Biochemist: The target is the DUF3224 domain-containing protein from Maritalea, and the binder is a nanobody. The site poses a mixed problem. Greasy and aromatic residues (I10, W13, L50, Y52, Y60, F85, A90) sit among charged ones (E14, E15, K16, K26, E55, D88, D118). A binder has to bury flat hydrophobic surface while satisfying polar groups around it. Here are the sequences, each numbered straight along its chain.
Target: MRILAGEFTIAKWEEKSFLEVSDPAKANEADIVYNVSGDLKGQLSGKYLLIYQNEQTASYCGALQFTGTIGALEGTFFLQEIGTFANDIARTAWTIIKGSGQGDFAKIVGAGSYAATDGTVNFSLEVEGI
Starting nanobody: QVQLQESGGGLVQAGGSLRLSCAASGRTFDYNGMGWFRQAPGKEREFVAAVRKYSGKTYNADSVKGRFTISRDNAKNTVSLQMNSLKPEDTAVYYCAAISGFFMTEDYANYWGQGTQVTVSS

A model of the two together, with the target as the first chain:
């Protein structure tokens, strides 16, 4: 079991509605790319589905693929994201999808989290199978 | 898709005022707010001010607080930037942006105008 610490910044965030709802509520999808550094180096790429109750609160889920390195290890894996935005903080839980890893990450499992404000986001992952 | 058109830039003496305007058209429900950013020659683009689409909450960079006021007209889908007490260091190209994500920052700005030049002479 290893505890990994990293950070990410936004490389792409493209959001658009996928359902028509009454203002101020919104149902949006987002295409995202994060640049990742720290104990993990590479990119996270994926999609979110976001339900905003208003412009300042949301519940969201997503699927992300990590591509890159952990130390000398190289490969890809997927994680599921579930979170809420409220009080100017986006709080997210990550779950590594067992069986989704490739390369040196074939057996990776784990979970993580972050609490984001604007700017660089610090995250943690607790992993096994590497 | 959102289209943005800035207007109101120009040359002004230090201590003077200008009002910038930005009209939004297209899929205006795709974003959570609008804002102004600026870029001086040789510098990175920086945040100036933003306003949320529905609540009207405003945000100002410290460098312009008390001098610049952002406002919106939802009926016309426009935002304006009233710039008072202008200084030579305010000289820059000013860009309007539509901001979609959680935070009123450049990282979430999906749509940009072409920019309008503001020049403040000493």
């Amino acid at each position: 079991m290893r505890i990994l610490a990293g950070e990410f910044t936004i490389a792409k965030w493209e959001e658009k509605s996928f359902l028509e709802v009454s203002d101020p509520a919104k149902a949006n999808e987002a295409d995202i790319v994060y640049n990742v550094s720290g104990d993990l180096k590479g990119q996270l790429s994926g999609k979110y589905l976001l339900i905003y109750q208003n412009e300042q609160t949301a519940s969201y889920c997503g699927a992300l693929q990590f591509t890159g390195t952990i130390g000398a290890l190289e490969g890809t894996f997927f994680l599921q994201e579930i979170g809420t935005f409220a009080n100017d903080i986006a709080r997210t839980a990550w779950t590594i999808i067992k069986g989704s890893g490739q390369g040196d990450f074939a057996k990776i499992v784990g979970a993580g989290s972050y609490a984001a404000t604007d700017g660089t986001v610090n995250f943690s992952l607790e992993v096994e199978g590497i | 898709q959102v289209q943005l058109q800035e207007s109101g830039g120009g040359l002004v003496q230090a201590g003077g005022s200008l009002r910038l305007s930005c009209a939004a058209s297209g899929r205006t429900f795709d974003y959570n707010g609008m804002g102004w950013f600026r870029q001086a020659p040789g510098k990175e683009r920086e945040f100036v001010a933003a306003v949320r689409k529905y609540s009207g909450k405003t945000y100002n960079a410290d460098s312009v607080k008390g001098r610049f006021t952002i406002s919106r007209d939802n009926a016309k889908n426009t935002v304006s930037l009233q710039m008072n007490s202008l200084k030579p260091e305010d000289t820059a190209v000013y860009y309007c942006a539509a901001i979609s994500g959680f935070f009123m920052t450049e990282d979430y700005a999906n749509y940009w105008g072409q920019g309008t030049q503001v020049t403040v002479s000493s």

Structural biologist: One caution covers everything we discuss: the structures and the binding effects are all computed, and however plausible they look, none has been measured. In the starting model, CDR3 covers the greasy patch, with the binder's F102 against W13, L50, Y52, Y60, F85 and A90, and F103 against F85, D88, A116, T117 and D118. CDR1 and CDR2 work the polar side, around the target's K26 and E55.

Biochemist: Take S55F+G101A, one mutation in CDR2 and one in CDR3. Does the pair help or hurt binding to the target?

Structural biologist: It hurts, and the predicted loss is large. The binder's S55 hydrogen-bonds to the target's E55 through both backbone and side chain, while G101 only grazes W13, E15 and Y52. With both changed, the model no longer places the binder reliably. Phenylalanine cannot replace serine's side-chain hydrogen bond, which may matter, but the pair doesn't separate the two effects. The starting design remains the incumbent.

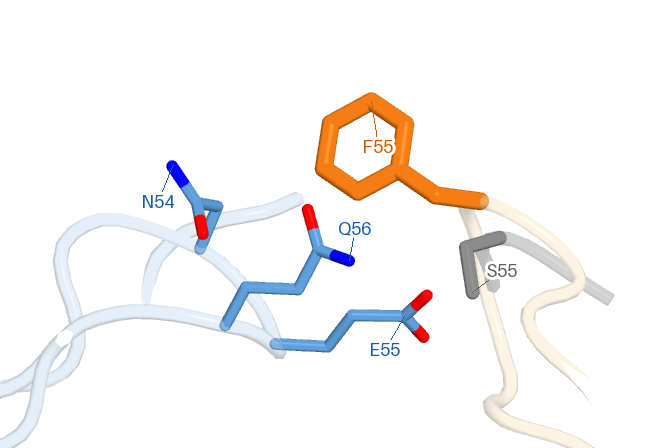
Close-up of S55F, with the old side chain in gray, the new one in orange and the target's N54, E55 and Q56 in blue. Each close-up shows one of several predicted models, with close polar atoms joined by dashes; the description keeps to bonds found in a majority of the models.

Biochemist: Next is N32L+R52E, in CDR1 and CDR2. Is complex formation favoured or disfavoured?

Structural biologist: Strongly disfavoured, according to the prediction. N32 hydrogen-bonds to the target's K26. R52 lies against the target's E55 and its side chain bonds to that residue's backbone. Again the variant has no dependable placement. Leucine can't make N32's hydrogen bond, and E52 would bring a negative charge towards another one, so either change could plausibly contribute. Their shares can't be told apart, and the incumbent is unchanged.

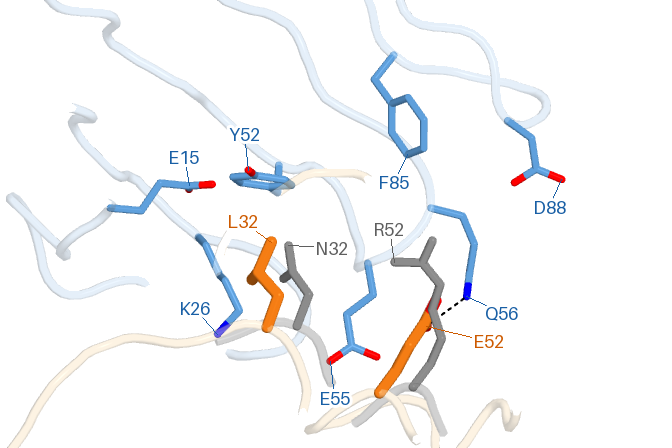
Close-up of N32L and R52E, with the target's E15, K26, Y52, E55, Q56, F85 and D88.

Biochemist: What about G101L on its own, in CDR3: good idea or bad idea for binding?

Structural biologist: Bad idea; predicted binding drops a long way. G101 has only light contact with the target's W13, E15 and Y52, yet leucine there leaves the complex without a trustworthy arrangement. Since this is a single mutation, the effect belongs to position 101. My inference is that a bulky side chain doesn't fit where glycine sits. The starting design stays in place.

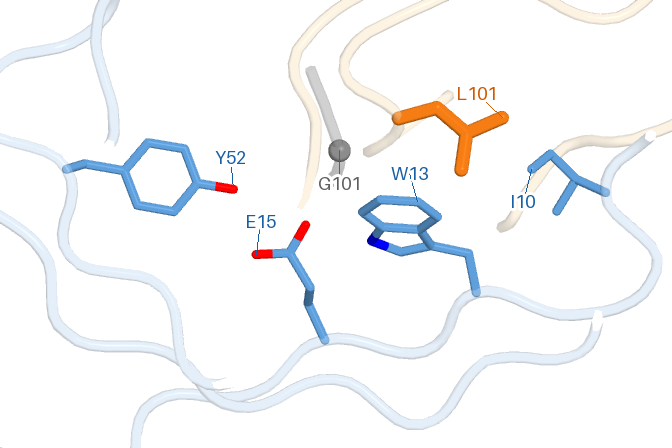
Close-up of G101L, with the target's I10, W13, E15 and Y52.

Biochemist: Now D107A, later in CDR3. Is this candidate predicted to improve on the incumbent?

Structural biologist: No, it comes out roughly equal. D107 rests against the target's I10, and so does A107. A few CDR3 contacts disappear, F103 with D88 and T105 with D118, while D30 gains a backbone hydrogen bond to K26. The aspartate's charge seems to earn little beside a greasy isoleucine. With no clear gain, D107 is kept.

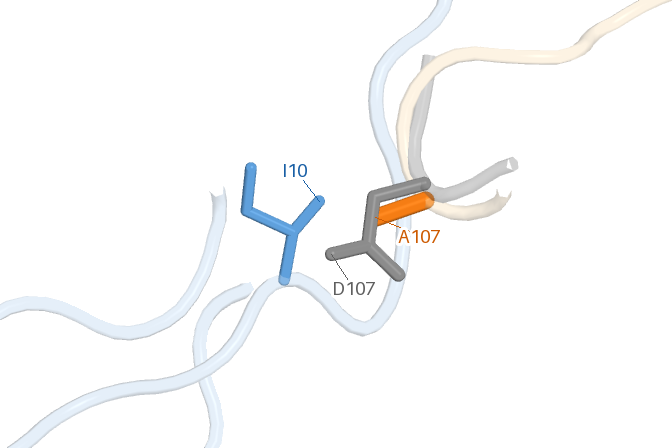
Close-up of D107A, with the target's I10.

Biochemist: F103W swaps one aromatic for another in CDR3. A colleague thinks it binds more poorly than the incumbent. Is that so?

Structural biologist: No, it is predicted to bind more strongly, by a plain margin. F103 lies along the target's F85, D88, A116, T117 and D118. W103 keeps all five contacts, and its side chain adds a hydrogen bond to the backbone of D88. Tryptophan offers a larger aromatic surface plus a polar N–H, a likely reason for the gain. The mutation is carried forward, so W103 is now part of the incumbent.

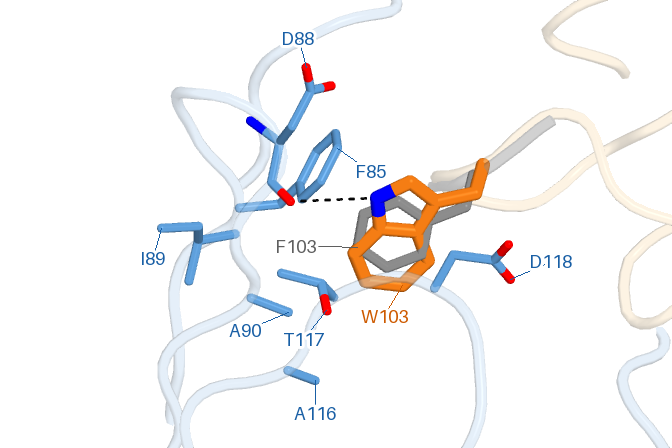
Close-up of F103W, with the target's F85, D88, I89, A90, A116, T117 and D118.

Biochemist: On that background, F29S in CDR1. Up, down or flat?

Structural biologist: Up, plainly, in the prediction. F29 sits against the target's S17 and V21, with a backbone hydrogen bond to K26. S29 trades that greasy contact for a side-chain hydrogen bond to S17, and its backbone now bonds to both K26 and N28. A small polar residue probably suits this more polar edge better than a phenyl ring. S29 joins W103 in the incumbent.

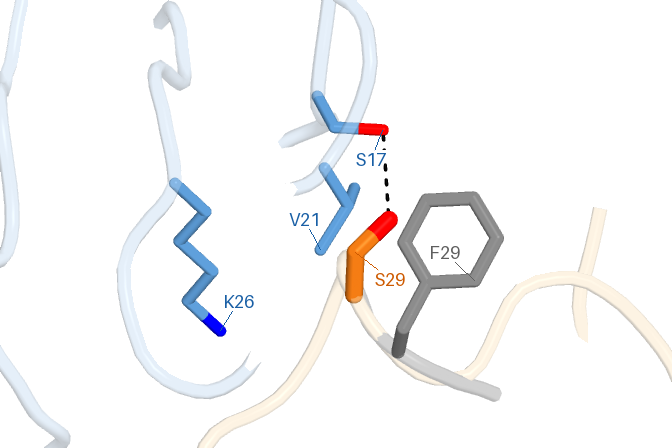
Close-up of F29S, with the target's S17, V21 and K26.

Biochemist: Two residues along in CDR1 is Y31E. Does it help or hurt?

Structural biologist: It hurts; the predicted decline is clear, though not drastic. Y31 reaches the target's K26 through its backbone, and E31 keeps that bond. The changes are next door: S29 loses its hydrogen bonds to S17, K26 and N28, while R27 picks up a salt bridge with the target's E20. Losing S29's bonds may cost more than the salt bridge returns. Y31 stays.

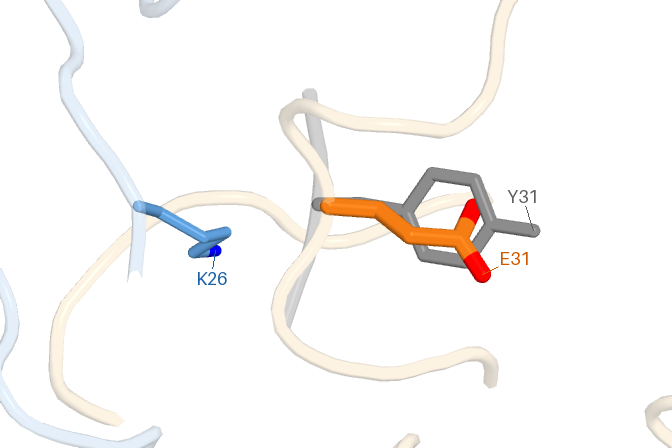
Close-up of Y31E, with the target's K26.

Biochemist: Back at position 29, S29R introduces a long positive side chain. Is formation of the complex favoured?

Structural biologist: It is disfavoured, with a plain predicted loss. R29 looks busy: it forms a salt bridge with the target's D23, bonds to the backbone of V21 and A25, and touches V21. But S29's bonds to S17, K26 and N28 go, and so do W103's bond to the backbone of D88 and K53's backbone bond to E55. The new charge pairing apparently doesn't repay those losses. The incumbent keeps S29.

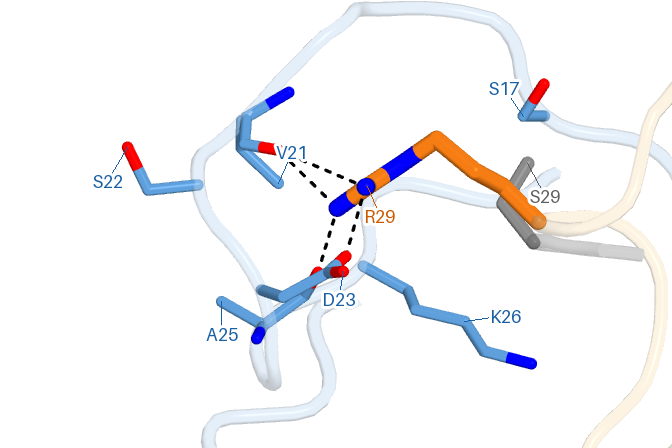
Close-up of S29R, with the target's S17, V21, S22, D23, A25 and K26.

Biochemist: G101V+N110G changes two CDR3 positions. Good idea or bad?

Structural biologist: Bad idea; the model expects much weaker binding. In the incumbent, G101 makes a backbone hydrogen bond to the target's E15, and N110's side chain bonds to the backbone of W13 and E15. V101 instead leans on I10 and W13, and G110 has no lasting contact. Glycine has no side chain to replace N110's bonds, and V101 adds bulk at a position where leucine also fails. Both could contribute, but the pair can't apportion blame. Neither mutation is kept.

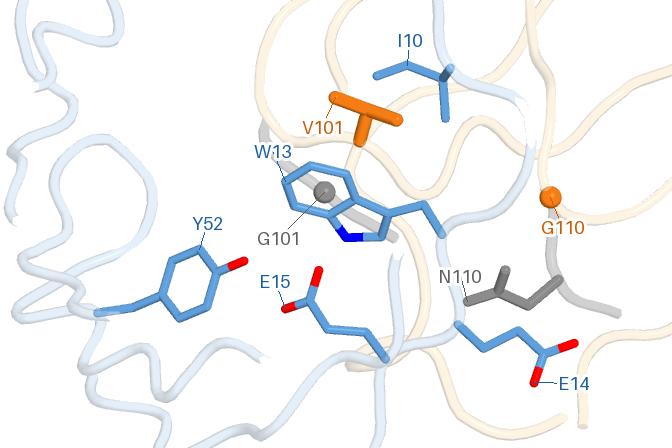
Close-up of G101V and N110G, with the target's I10, W13, E14, E15 and Y52.

Biochemist: D107F places an aromatic ring beside the target's I10. Is it predicted to be an improvement?

Structural biologist: No, a step backward, of moderate size. D107 and F107 both rest on I10, and no other contact is seen to change. Greasy against greasy sounds attractive, but the contacts don't explain why it fails here. D107 remains.

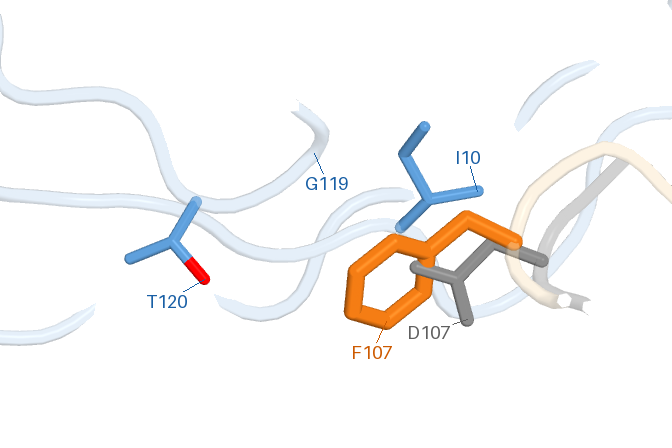
Close-up of D107F, with the target's I10, G119 and T120.

Biochemist: Next door, Y108E. Does it bind more poorly than the incumbent, as my colleague suspects?

Structural biologist: Yes, the prediction sides with your colleague, and the loss is plain. Y108 covers the target's I10 and W13, and E108 still touches both. W103 loses its hydrogen bond to the backbone of D88, although F102 gains contact with W13. A charged carboxylate is probably a poorer partner than an aromatic ring for an isoleucine and a tryptophan. The incumbent holds on to Y108.

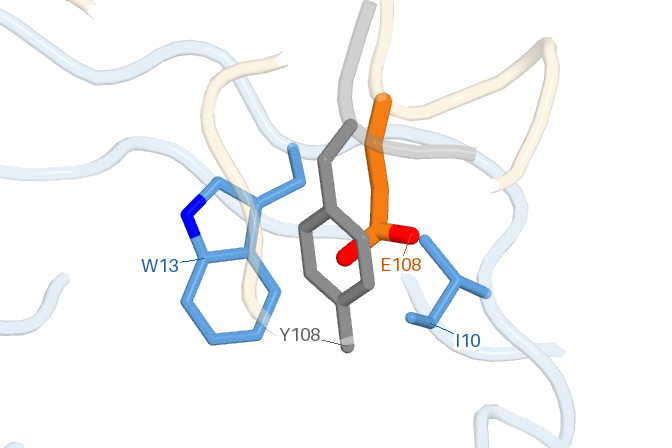
Close-up of Y108E, with the target's I10 and W13.

Biochemist: Y54S+S100Y removes a tyrosine from CDR2 and adds one in CDR3. Up, down or flat?

Structural biologist: Up, with a plain predicted gain. Y54 hydrogen-bonds to the target's D23, lies against D23 and P24, and makes a backbone bond to E55; S54 hardly meets any of them. At position 100, serine and tyrosine both contact E15. In CDR1, D30 gains contact with S17 and a backbone bond to N28, while S29 loses its hydrogen bonds. So the listed contacts don't clearly explain the gain, and neither mutation can claim it alone. Both enter the incumbent, alongside W103 and S29.

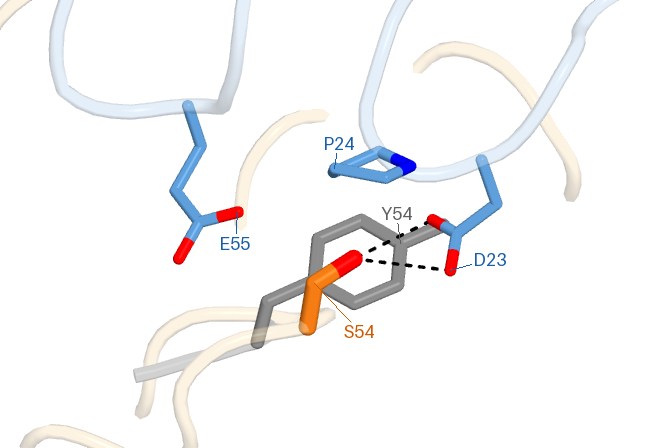
Close-up of Y54S, with the target's D23, P24 and E55.

Biochemist: From there, D30S+N110F, in CDR1 and CDR3. Help or hurt?

Structural biologist: Hurt, severely, by the prediction. D30 now touches K16 and S17, its side chain bonds to S17, and its backbone bonds to K26 and N28. S30 keeps only the contact with S17 and the backbone bond to N28. N110 loses its side-chain bonds to the backbone of W13 and E15, and F110 merely lies against W13 and E14. Lost hydrogen bonding at both places is a reasonable suspect, but the shares are unknown. D30 and N110 stay.

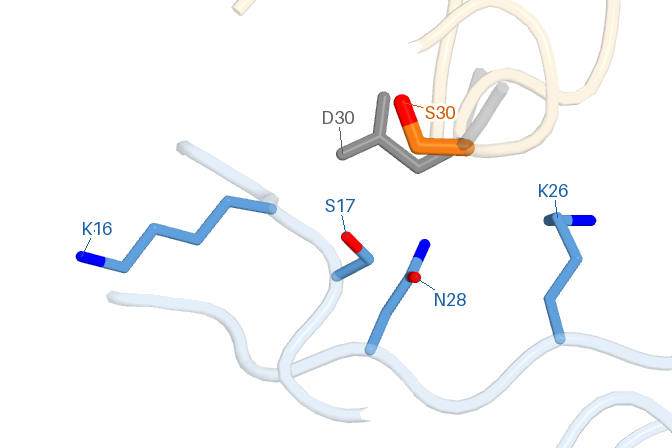
Close-up of D30S, with the target's K16, S17, K26 and N28.

Biochemist: D107A again, now on the updated incumbent. Is complex formation favoured or disfavoured?

Structural biologist: Neither; predicted formation is essentially unaffected. D107 touches the target's I10 and sits near D118, a like charge. A107 keeps the I10 contact and removes that closeness. Any relief from repulsion seems too small to show. The incumbent keeps D107.

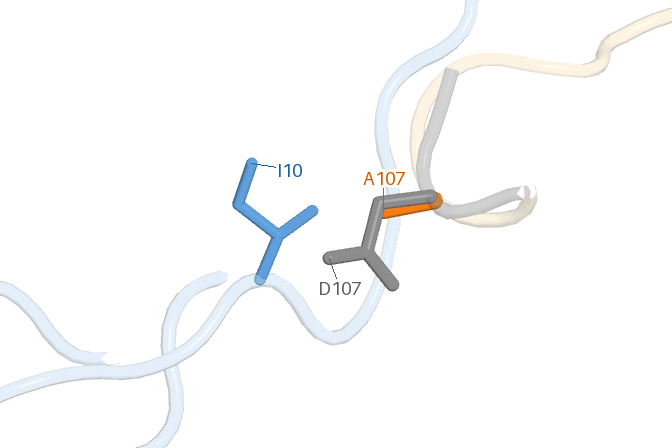
Close-up of D107A on the updated background, with the target's I10.

Biochemist: And W103Q, replacing the tryptophan with a polar side chain: good idea or bad?

Structural biologist: Bad idea; predicted binding falls sharply. Q103 retains the hydrogen bond to the backbone of D88 and some contact with D118, but loses the contacts with F85, D88's side, A116 and T117. This single change suggests that the hydrogen bond can't stand in for the broad aromatic surface. W103 stays.

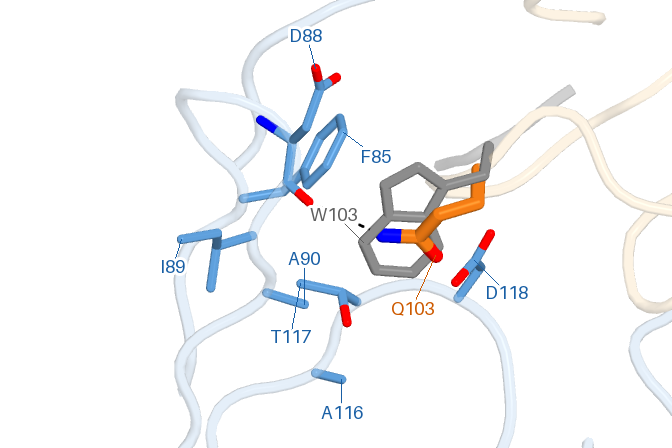
Close-up of W103Q, with the target's F85, D88, I89, A90, A116, T117 and D118.

Biochemist: So which design finishes as the best?

Structural biologist: The one carrying F103W, F29S, Y54S and S100Y. It is predicted to bind far better than the starting nanobody, and its modelled interface is confident.
Final design: QVQLQESGGGLVQAGGSLRLSCAASGRTSDYNGMGWFRQAPGKEREFVAAVRKSSGKTYNADSVKGRFTISRDNAKNTVSLQMNSLKPEDTAVYYCAAIYGFWMTEDYANYWGQGTQVTVSS

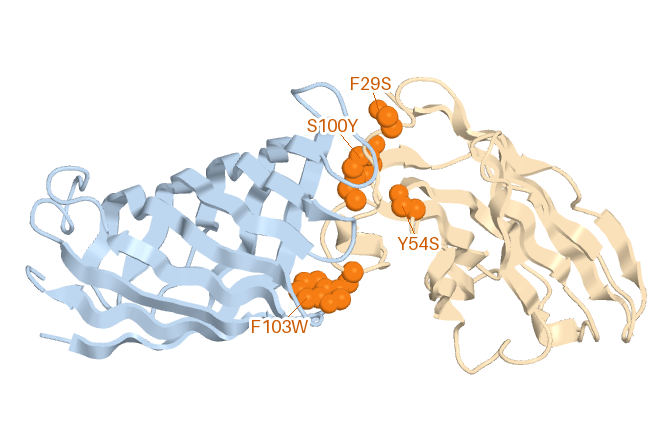
The whole final complex, with the target in pale blue, the binder in pale orange and the side chains that differ from the start as orange spheres.

Biochemist: What, then, does this target want from a binder?

Structural biologist: The predictions favor a broad aromatic at 103, against F85, A116 and T117: tryptophan beats phenylalanine, and glutamine fails badly. F102 fills the neighbouring greasy patch throughout, though it is never tested. Keep Y108 over I10 and W13, and avoid a carboxylate there. Keep glycine at 101, since leucine alone is ruinous. Position 107 tolerates aspartate or alanine but not phenylalanine.

Biochemist: And the polar side?

Structural biologist: At 29, favor small, polar serine over phenylalanine or arginine, and keep Y31 rather than glutamate. N32, R52 and S55 serve K26 and E55 through hydrogen bonds, while D30 and N110 serve S17 and the backbone of W13 and E15. Keeping all five is sensible but less certain, because they change only in pairs. S54 with Y100 is favored as a pair, with the credit unresolved. Above all, avoid bulk at 101, lost aromatic surface at 103, and new charges that cost existing contacts.